Biochemist: The target is a TfoX domain-containing protein from Pseudomonadota, possibly just one domain of it: MATDTSEIAHLLELFELPVPLSARRMFGGWGVYAGGLMFAAVIDGELLLKTDEQTRERFGAAGCGPFMYRMRGREQPMSYWSVPAEALDSAEAMRPWLRLALEAAERKRAAGPRRRRSR

The starting antibody Fv, numbered sequentially along each chain, is: VH: EVQLLESGPGLVKPSQTLSLTCTVSGGSIDLSLNYWSWIRQHPGKGLEWIGYIGQRRRIVYNPSLKSRVAMSVDTSKNQFSLTLSSVTAADTAVYYCARLSVIEDEPNIWGQGTLVTVSS VL: DIQMTQSPSSLSASVGDRVTIACRASQSIDDSLNWYQQKPGKAPKLLIYAASSLQSGVPSRFSGSGSGTDFTLTISSVRPEDFATYFCQQDAYAQITFGQGTKVDIK

This is the structural model for those sequences.
Amino acid sequence: MATDTSEIAHLLELFELPVPLSARRMFGGWGVYAGGLMFAAVIDGELLLKTDEQTRERFGAAGCGPFMYRMRGREQPMSYWSVPAEALDSAEAMRPWLRLALEAAERKRAAGPRRRRSR
Amino acid sequence: EVQLLESGPGLVKPSQTLSLTCTVSGGSIDLSLNYWSWIRQHPGKGLEWIGYIGQRRRIVYNPSLKSRVAMSVDTSKNQFSLTLSSVTAADTAVYYCARLSVIEDEPNIWGQGTLVTVSS
Amino acid sequence: DIQMTQSPSSLSASVGDRVTIACRASQSIDDSLNWYQQKPGKAPKLLIYAASSLQSGVPSRFSGSGSGTDFTLTISSVRPEDFATYFCQQDAYAQITFGQGTKVDIK
């Protein structure tokens, strides 16, 4: 199910971030960007935030269950996780999670187009 | 690095079922914002998208092929597969598997392609 | 269903020429348009994503522009390795569609 344009614009307004935000359609969902840096997505009406190794424990501790697919041969956590239910209550409740997502996205960009991977 | 490789019979008889498997190496099939896709190219012609498997194993097919196509993923084997039933000579094409993504740190990756010929 | 129409179907160019290829979507896809290069016997290679963003490792002589329904791929000064077929592709909606391709031949 696709989120329409008015719904995504409303969502971005609820973020109340001090940086310009934009959204782009992708495969029937939306990618969400801060200054050209993707940090969130909306897929089937569900908001997902970018995570990394430094932030995933916080999402897990808040009951954002790991929607990780563990595959034989390699363990690769999903890059984008759902938010806690309470974060949806207000911009103030959401803001700490948005900051974690922006930090994860910025660390990825700072690592460059080719990043080091486990052996 | 992640690599994709198509495998399956190169020759299929009319009215039979074409079956192809894409084997993923150097990484795992992650369905979070990656779209594990099949695309084909008829001789001397353009690209035709067949379908993909995406978030939560949701499958989307090209409507023109939907009645004959099925796709699946086997995460324990790190493979995803395509079947196309009731084939005719019009199904002769190079078949590609691909990981398509809109995430900047997840590049699009295509297999080398495999020619499937439908002939008596 | 979103139709992607490329023009021209083919063109001839000399090394050093400026080449432009157009792609039109049957309805708005915002900027969710990709450009691919394909050489004979090879898989397509992504050049441009999000209408105008250059994929890593792609030479800066390639550029993309447009939004909504009308898009352009430009090669500012064609080199011998650029003679290939080019495809546009939209990923705005659940169903993916490709343009029919534009073959760029050496004059």

Structural biologist: Every structure and binding outcome here is a prediction, with nothing measured.

Biochemist: What does VH R56Q do?

Structural biologist: VH R56, in CDR-H2, forms a salt bridge with target E46. Replacing it is expected to make little difference, so the parent sequence stays. Glutamine gives up the bridge and rests against target F67, suggesting that the charge pair is dispensable.

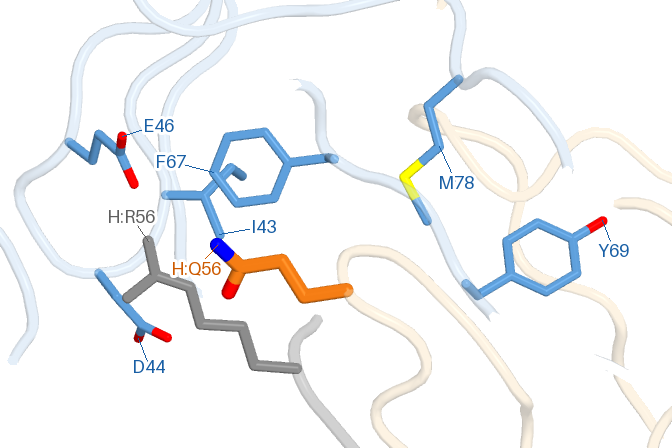
VH R56Q is shown near target E46 and F67, with the old side chain gray, the new one orange and target residues blue. In every panel, a dashed line is a polar contact in that particular model; a bond that most other predictions lack is treated as absent in the text.

Biochemist: And VL Y93D?

Structural biologist: This CDR-L3 tyrosine only grazes target R25, F27 and G28. The replacement is expected to hurt and is dropped. Aspartate makes a backbone-to-backbone hydrogen bond with target G28, but the binding pose moves. Losing the ring or adding a negative charge may unsettle the loop.

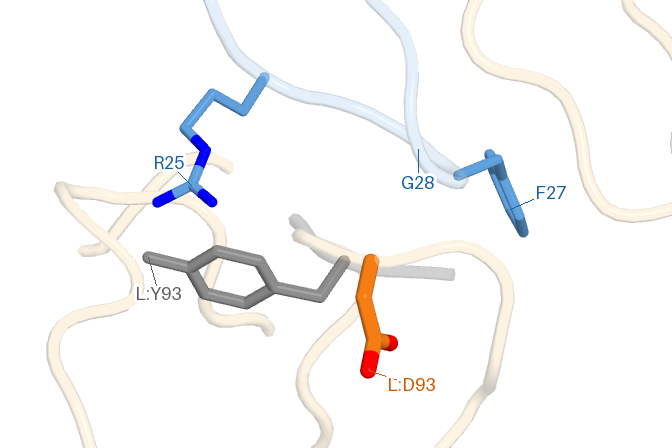
VL Y93D is shown with target R25, F27 and G28.

Biochemist: What about VH S32D?

Structural biologist: The serine, in CDR-H1, lies against target M78. Aspartate is expected to help, and this mutant becomes the parent sequence. It keeps that contact and hydrogen-bonds to both the backbone and side chain of target S79. The carboxylate probably anchors this target loop, outweighing a lost contact between VH L33 and target A41.

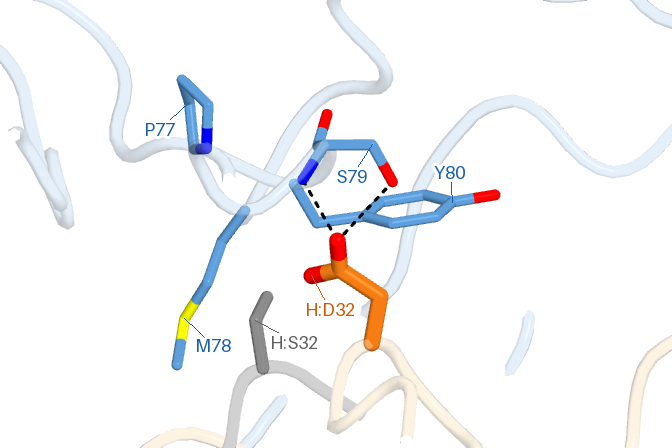
VH S32D is shown with target M78, S79 and Y80.

Biochemist: How does VH Y52L fare?

Structural biologist: VH Y52, in CDR-H2, sits against target F27. The prediction is that leucine hurts, so tyrosine stays. Leucine still reaches that phenylalanine, and VH L100 now touches it too, but a branched aliphatic group may fit the ring less well than a broad aromatic face does.

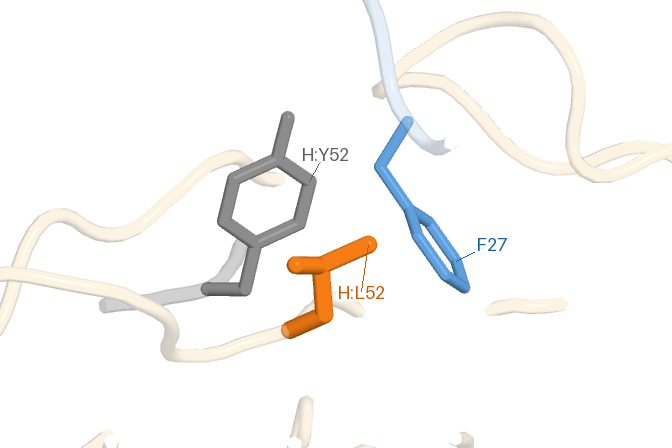
VH Y52L is shown with target F27.

Biochemist: What happens with VH R56W?

Structural biologist: This again removes the arginine paired with target E46. No clear change is expected, and it is not adopted. Tryptophan spreads across target I43, L48, F67, M68 and M78. Elsewhere, VH E104 meets target G36, while VL Y93 loses contact with target R25. With arginine, glutamine and tryptophan faring alike, the position seems permissive, and extra contact brings no evident gain.

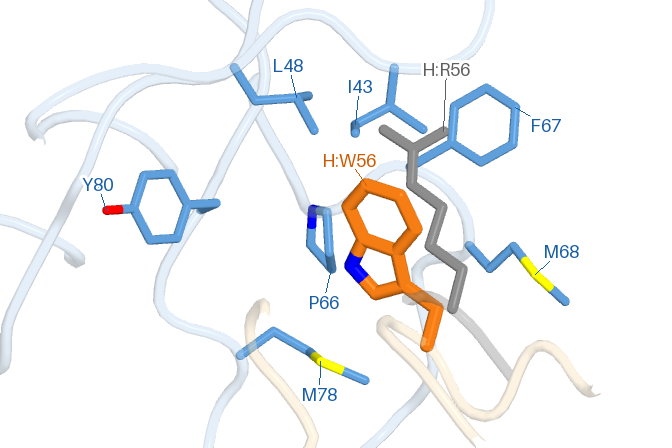
VH R56W is shown with target I43, L48, F67, M68 and M78.

Biochemist: And VH I59K?

Structural biologist: This CDR-H2 isoleucine has no lasting contact with the target. Lysine is expected to be neutral, leaving the parent sequence unchanged. It finds no partner either, which probably explains the indifference.

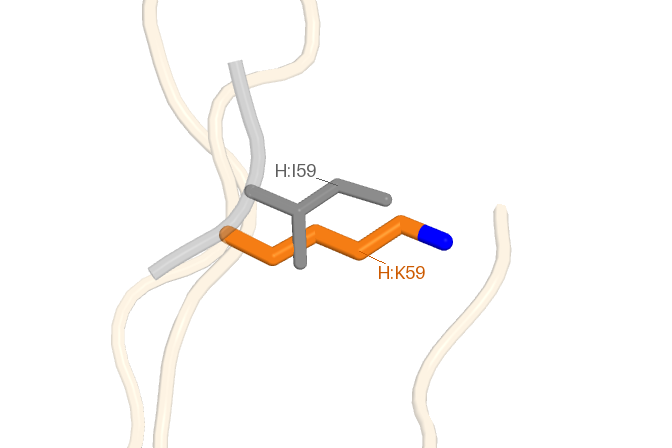
VH I59K is shown, with no target residue near enough to draw.

Biochemist: What does VL S32T change?

Structural biologist: The CDR-L1 serine touches target R25 and hydrogen-bonds to its backbone. Predicted binding stays about level, so serine remains. Threonine preserves the hydrogen bond but not the close packing, and VH E104 gains a salt bridge with target R24. The hydroxyl common to both residues may be what the site uses.

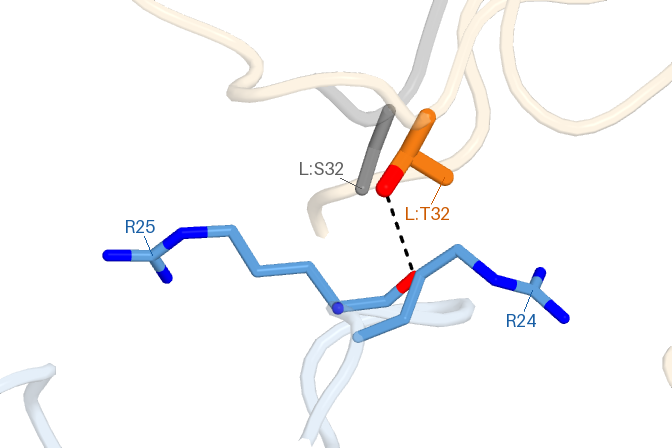
VL S32T is shown with target R24 and R25.

Biochemist: How about VL S56G?

Structural biologist: VL S56, in CDR-L2, makes no persistent target contact. Glycine is expected neither to help nor to hurt, and is not kept. It also stays clear of the target, so there is apparently little to gain or lose.

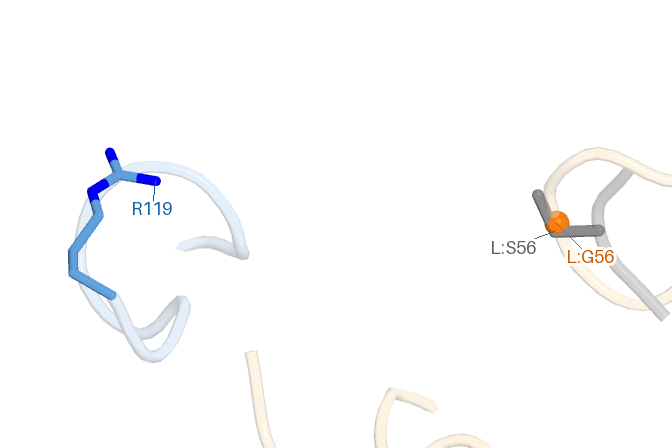
VL S56G is shown with target R119.

Biochemist: What comes of VH Y35R?

Structural biologist: This CDR-H1 tyrosine presses against target F27. Arginine is expected to hurt badly and is rejected. The mutant has no reliably modelled binding arrangement, so its contacts cannot be read. Plausibly, exchanging an aromatic ring for a positive charge disrupts the nonpolar surroundings of that phenylalanine.

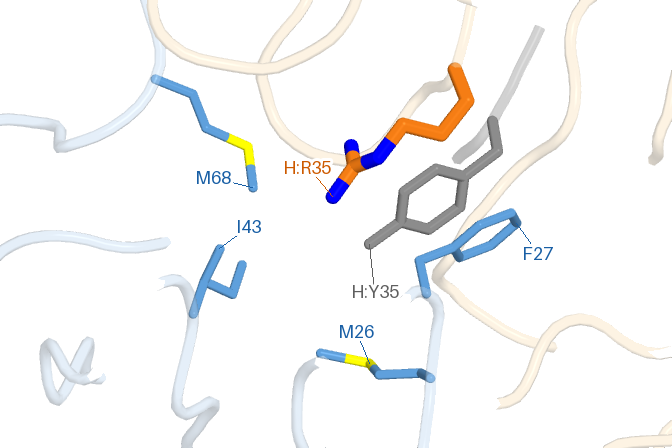
VH Y35R is shown with target M26, F27, I43 and M68.

Biochemist: And VL Y93H?

Structural biologist: In the current parent sequence, the tyrosine leans on target R25. Histidine is expected to have little effect and is not carried forward. It merely brushes target F27 and G28, while VH D32 gains contact with target Y80, including a hydrogen bond to its backbone. Since histidine is tolerated and aspartate is not, this position may prefer a ring or simply disfavor negative charge.

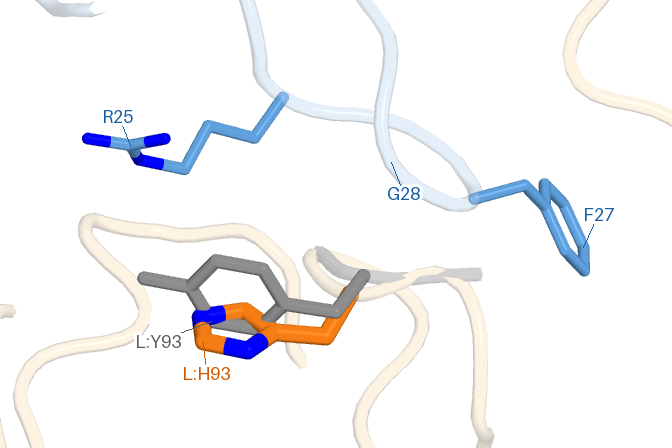
VL Y93H is shown with target R25, F27 and G28.

Biochemist: What does VH V102M do?

Structural biologist: This CDR-H3 valine touches target M26 and F27, and its backbone hydrogen-bonds to target Y33. Here the replacement is expected to help, and it joins the parent sequence. Methionine retains those interactions and extends to target W30, M38 and I43. Contacts also appear between VH L33 and target A41, VH L100 and target F27, and VH I103 and target M38. The long, flexible, nonpolar side chain likely fills hydrophobic space that valine leaves open.

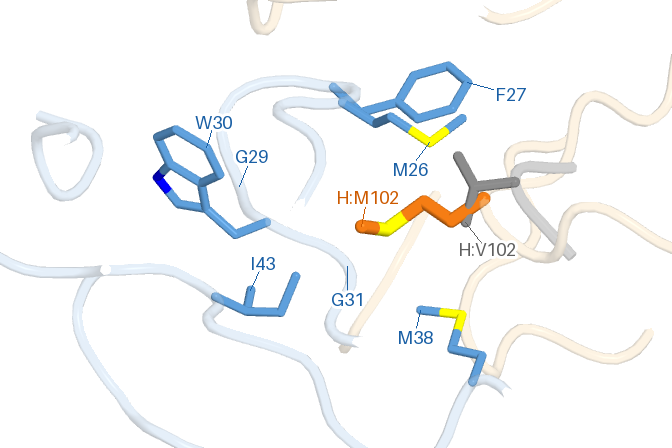
VH V102M is shown with target M26, F27, W30, M38 and I43.

Biochemist: What about VH R57K?

Structural biologist: The arginine, in CDR-H2, rests on target Y69. Little change is expected from lysine, so arginine stays. Lysine keeps the charge but holds no regular target contact, implying that touching Y69 contributes little.

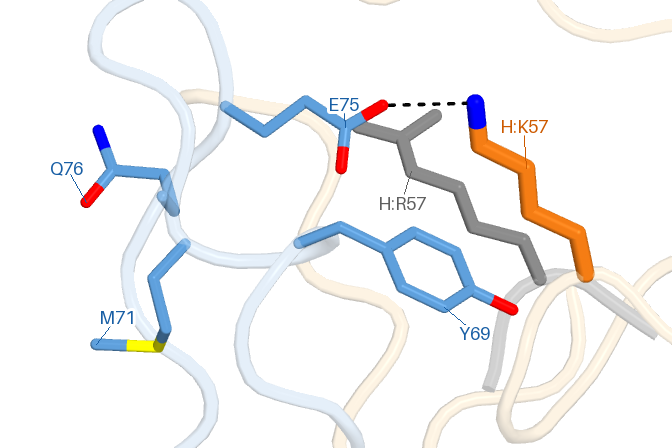
VH R57K is shown with target Y69 and M71.

Biochemist: How does VH M102Q compare?

Structural biologist: The methionine contacts target M26, F27, W30, M38 and I43, with its backbone bonded to Y33. Glutamine is expected to hurt, and methionine is retained. Only the contacts with target M26 and F27 survive; VH I103 also loses target M38, and VH E104 loses target R24. Glutamine is similar in length, so its polar amide is the likely mismatch for this greasy patch.

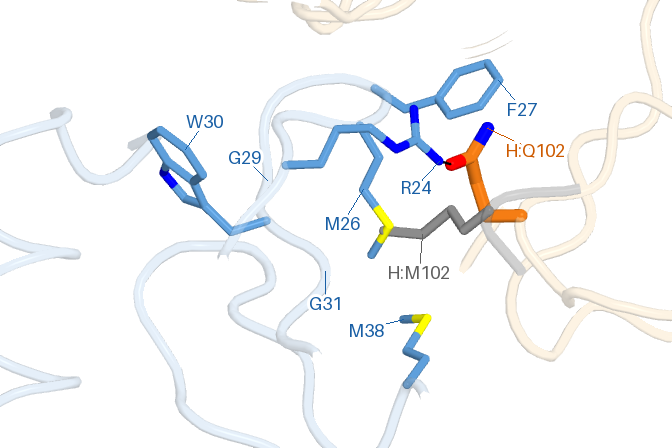
VH M102Q is shown with target M26, F27, W30 and M38.

Biochemist: And VH I103L?

Structural biologist: This CDR-H3 isoleucine lies against target M38. The switch is expected to help, giving a new parent sequence. Leucine touches target Y80 as well as M38, and VH D105 gains a salt bridge with target K108. Meanwhile VH L33 loses target M38, VH E104 loses target R24, and VH M102 loses its hydrogen bond to target Y33. Branching farther from the backbone may seat the side chain better, though these rearrangements make the cause uncertain.

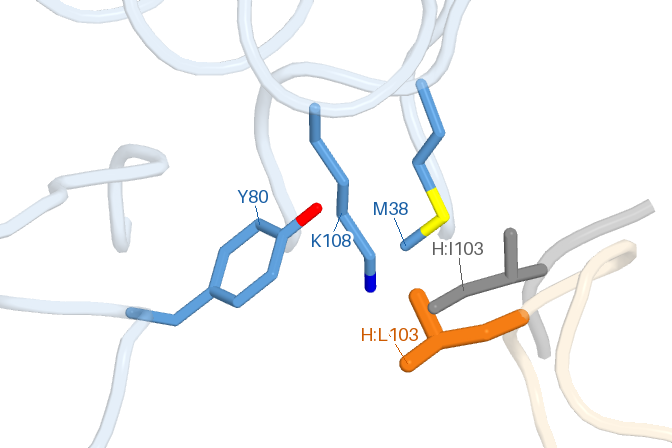
VH I103L is shown with target M38, Y80 and K108.

Biochemist: What happens with VL D30E?

Structural biologist: The CDR-L1 aspartate forms a salt bridge with target R25. This mutant is expected to bind much like the parent sequence and is set aside. Glutamate keeps the bridge, lies closely against that arginine and hydrogen-bonds to target T5. Either acid seems to serve, with no clear reward for longer reach.

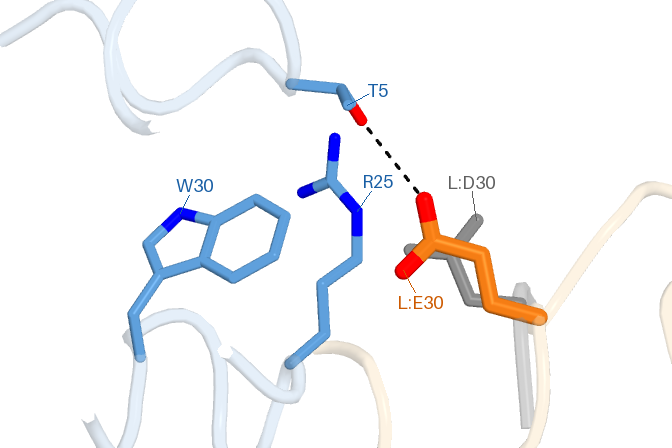
VL D30E is shown with target T5 and R25.

Biochemist: How about VL A94K?

Structural biologist: The alanine, in CDR-L3, makes only glancing contact with target F27 and G28. No real difference is expected, so it stays. Lysine forms a salt bridge with target D44, and VH N78 meets target R72. Perhaps the cost of desolvating and ordering the lysine offsets its new bridge.

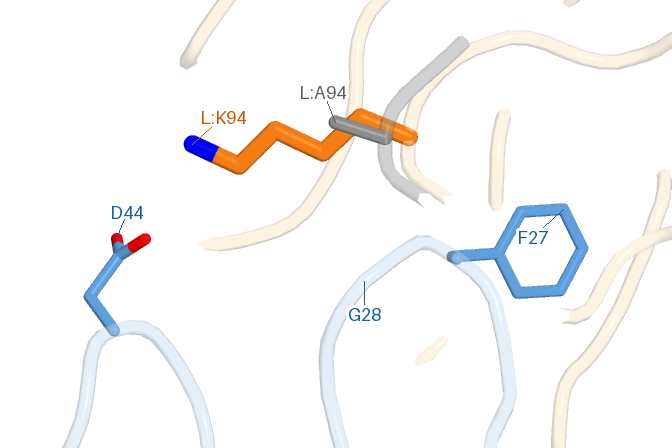
VL A94K is shown with target F27, G28 and D44.

Biochemist: And VH L100K?

Structural biologist: This CDR-H3 leucine nestles against target F27. Lysine is expected to hurt, so leucine is kept. The lysine still touches that ring, but VH L33 loses target A41 and I43. A charge in this nonpolar cluster probably disturbs the neighboring packing.

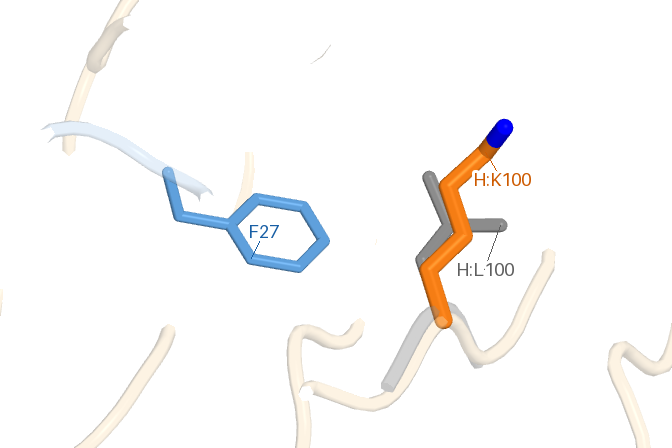
VH L100K is shown with target F27.

Biochemist: Which design comes out best overall?

Structural biologist: It is VH S32D+V102M+I103L with VL unchanged. It has a confidently modelled interface and is predicted to bind far better than the start: VH: EVQLLESGPGLVKPSQTLSLTCTVSGGSIDLDLNYWSWIRQHPGKGLEWIGYIGQRRRIVYNPSLKSRVAMSVDTSKNQFSLTLSSVTAADTAVYYCARLSMLEDEPNIWGQGTLVTVSS VL: DIQMTQSPSSLSASVGDRVTIACRASQSIDDSLNWYQQKPGKAPKLLIYAASSLQSGVPSRFSGSGSGTDFTLTISSVRPEDFATYFCQQDAYAQITFGQGTKVDIK

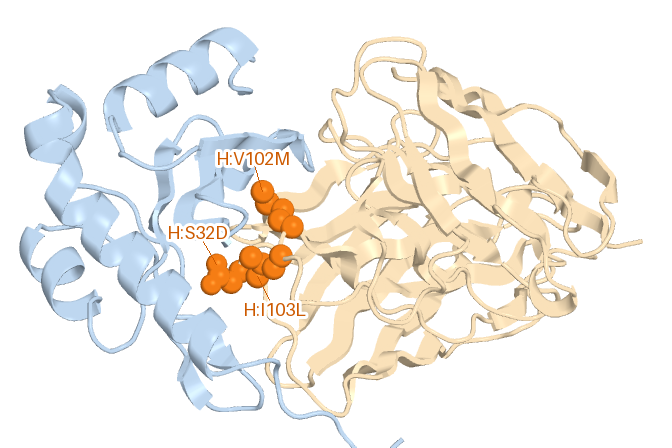
The whole final complex is shown with the target pale blue, the binder pale orange and side chains that differ from the start as orange spheres.

Biochemist: So what does this target want from a binder?

Structural biologist: The predictions favor an aromatic and aliphatic enclosure for target F27, supplied by VH Y35, Y52 and L100 together with VL I96. Beside it, they favor a long nonpolar side chain at VH 102 reaching target M26, W30, M38 and I43, and leucine at VH 103 against target M38 and Y80. At VH 32, they favor aspartate hydrogen-bonding to target S79.

VL holds the target's R25 to G28 stretch through an acid at VL 30, a hydroxyl at VL 32 and backbone hydrogen bonds from CDR-L3. Salt bridges also join VH R58, D105 and E106 to target D44, K108 and R114, respectively, though no mutant tests them directly.

The predictions disfavor positive charge at VH 35 or 100, leucine in place of the ring at VH 52, a polar amide at VH 102 and aspartate at VL 93. Extra contacts from VH 56, VL 30 or VL 94 bring no clear predicted benefit, so shape and nonpolar fit around target F27 and M38 appear to deserve priority.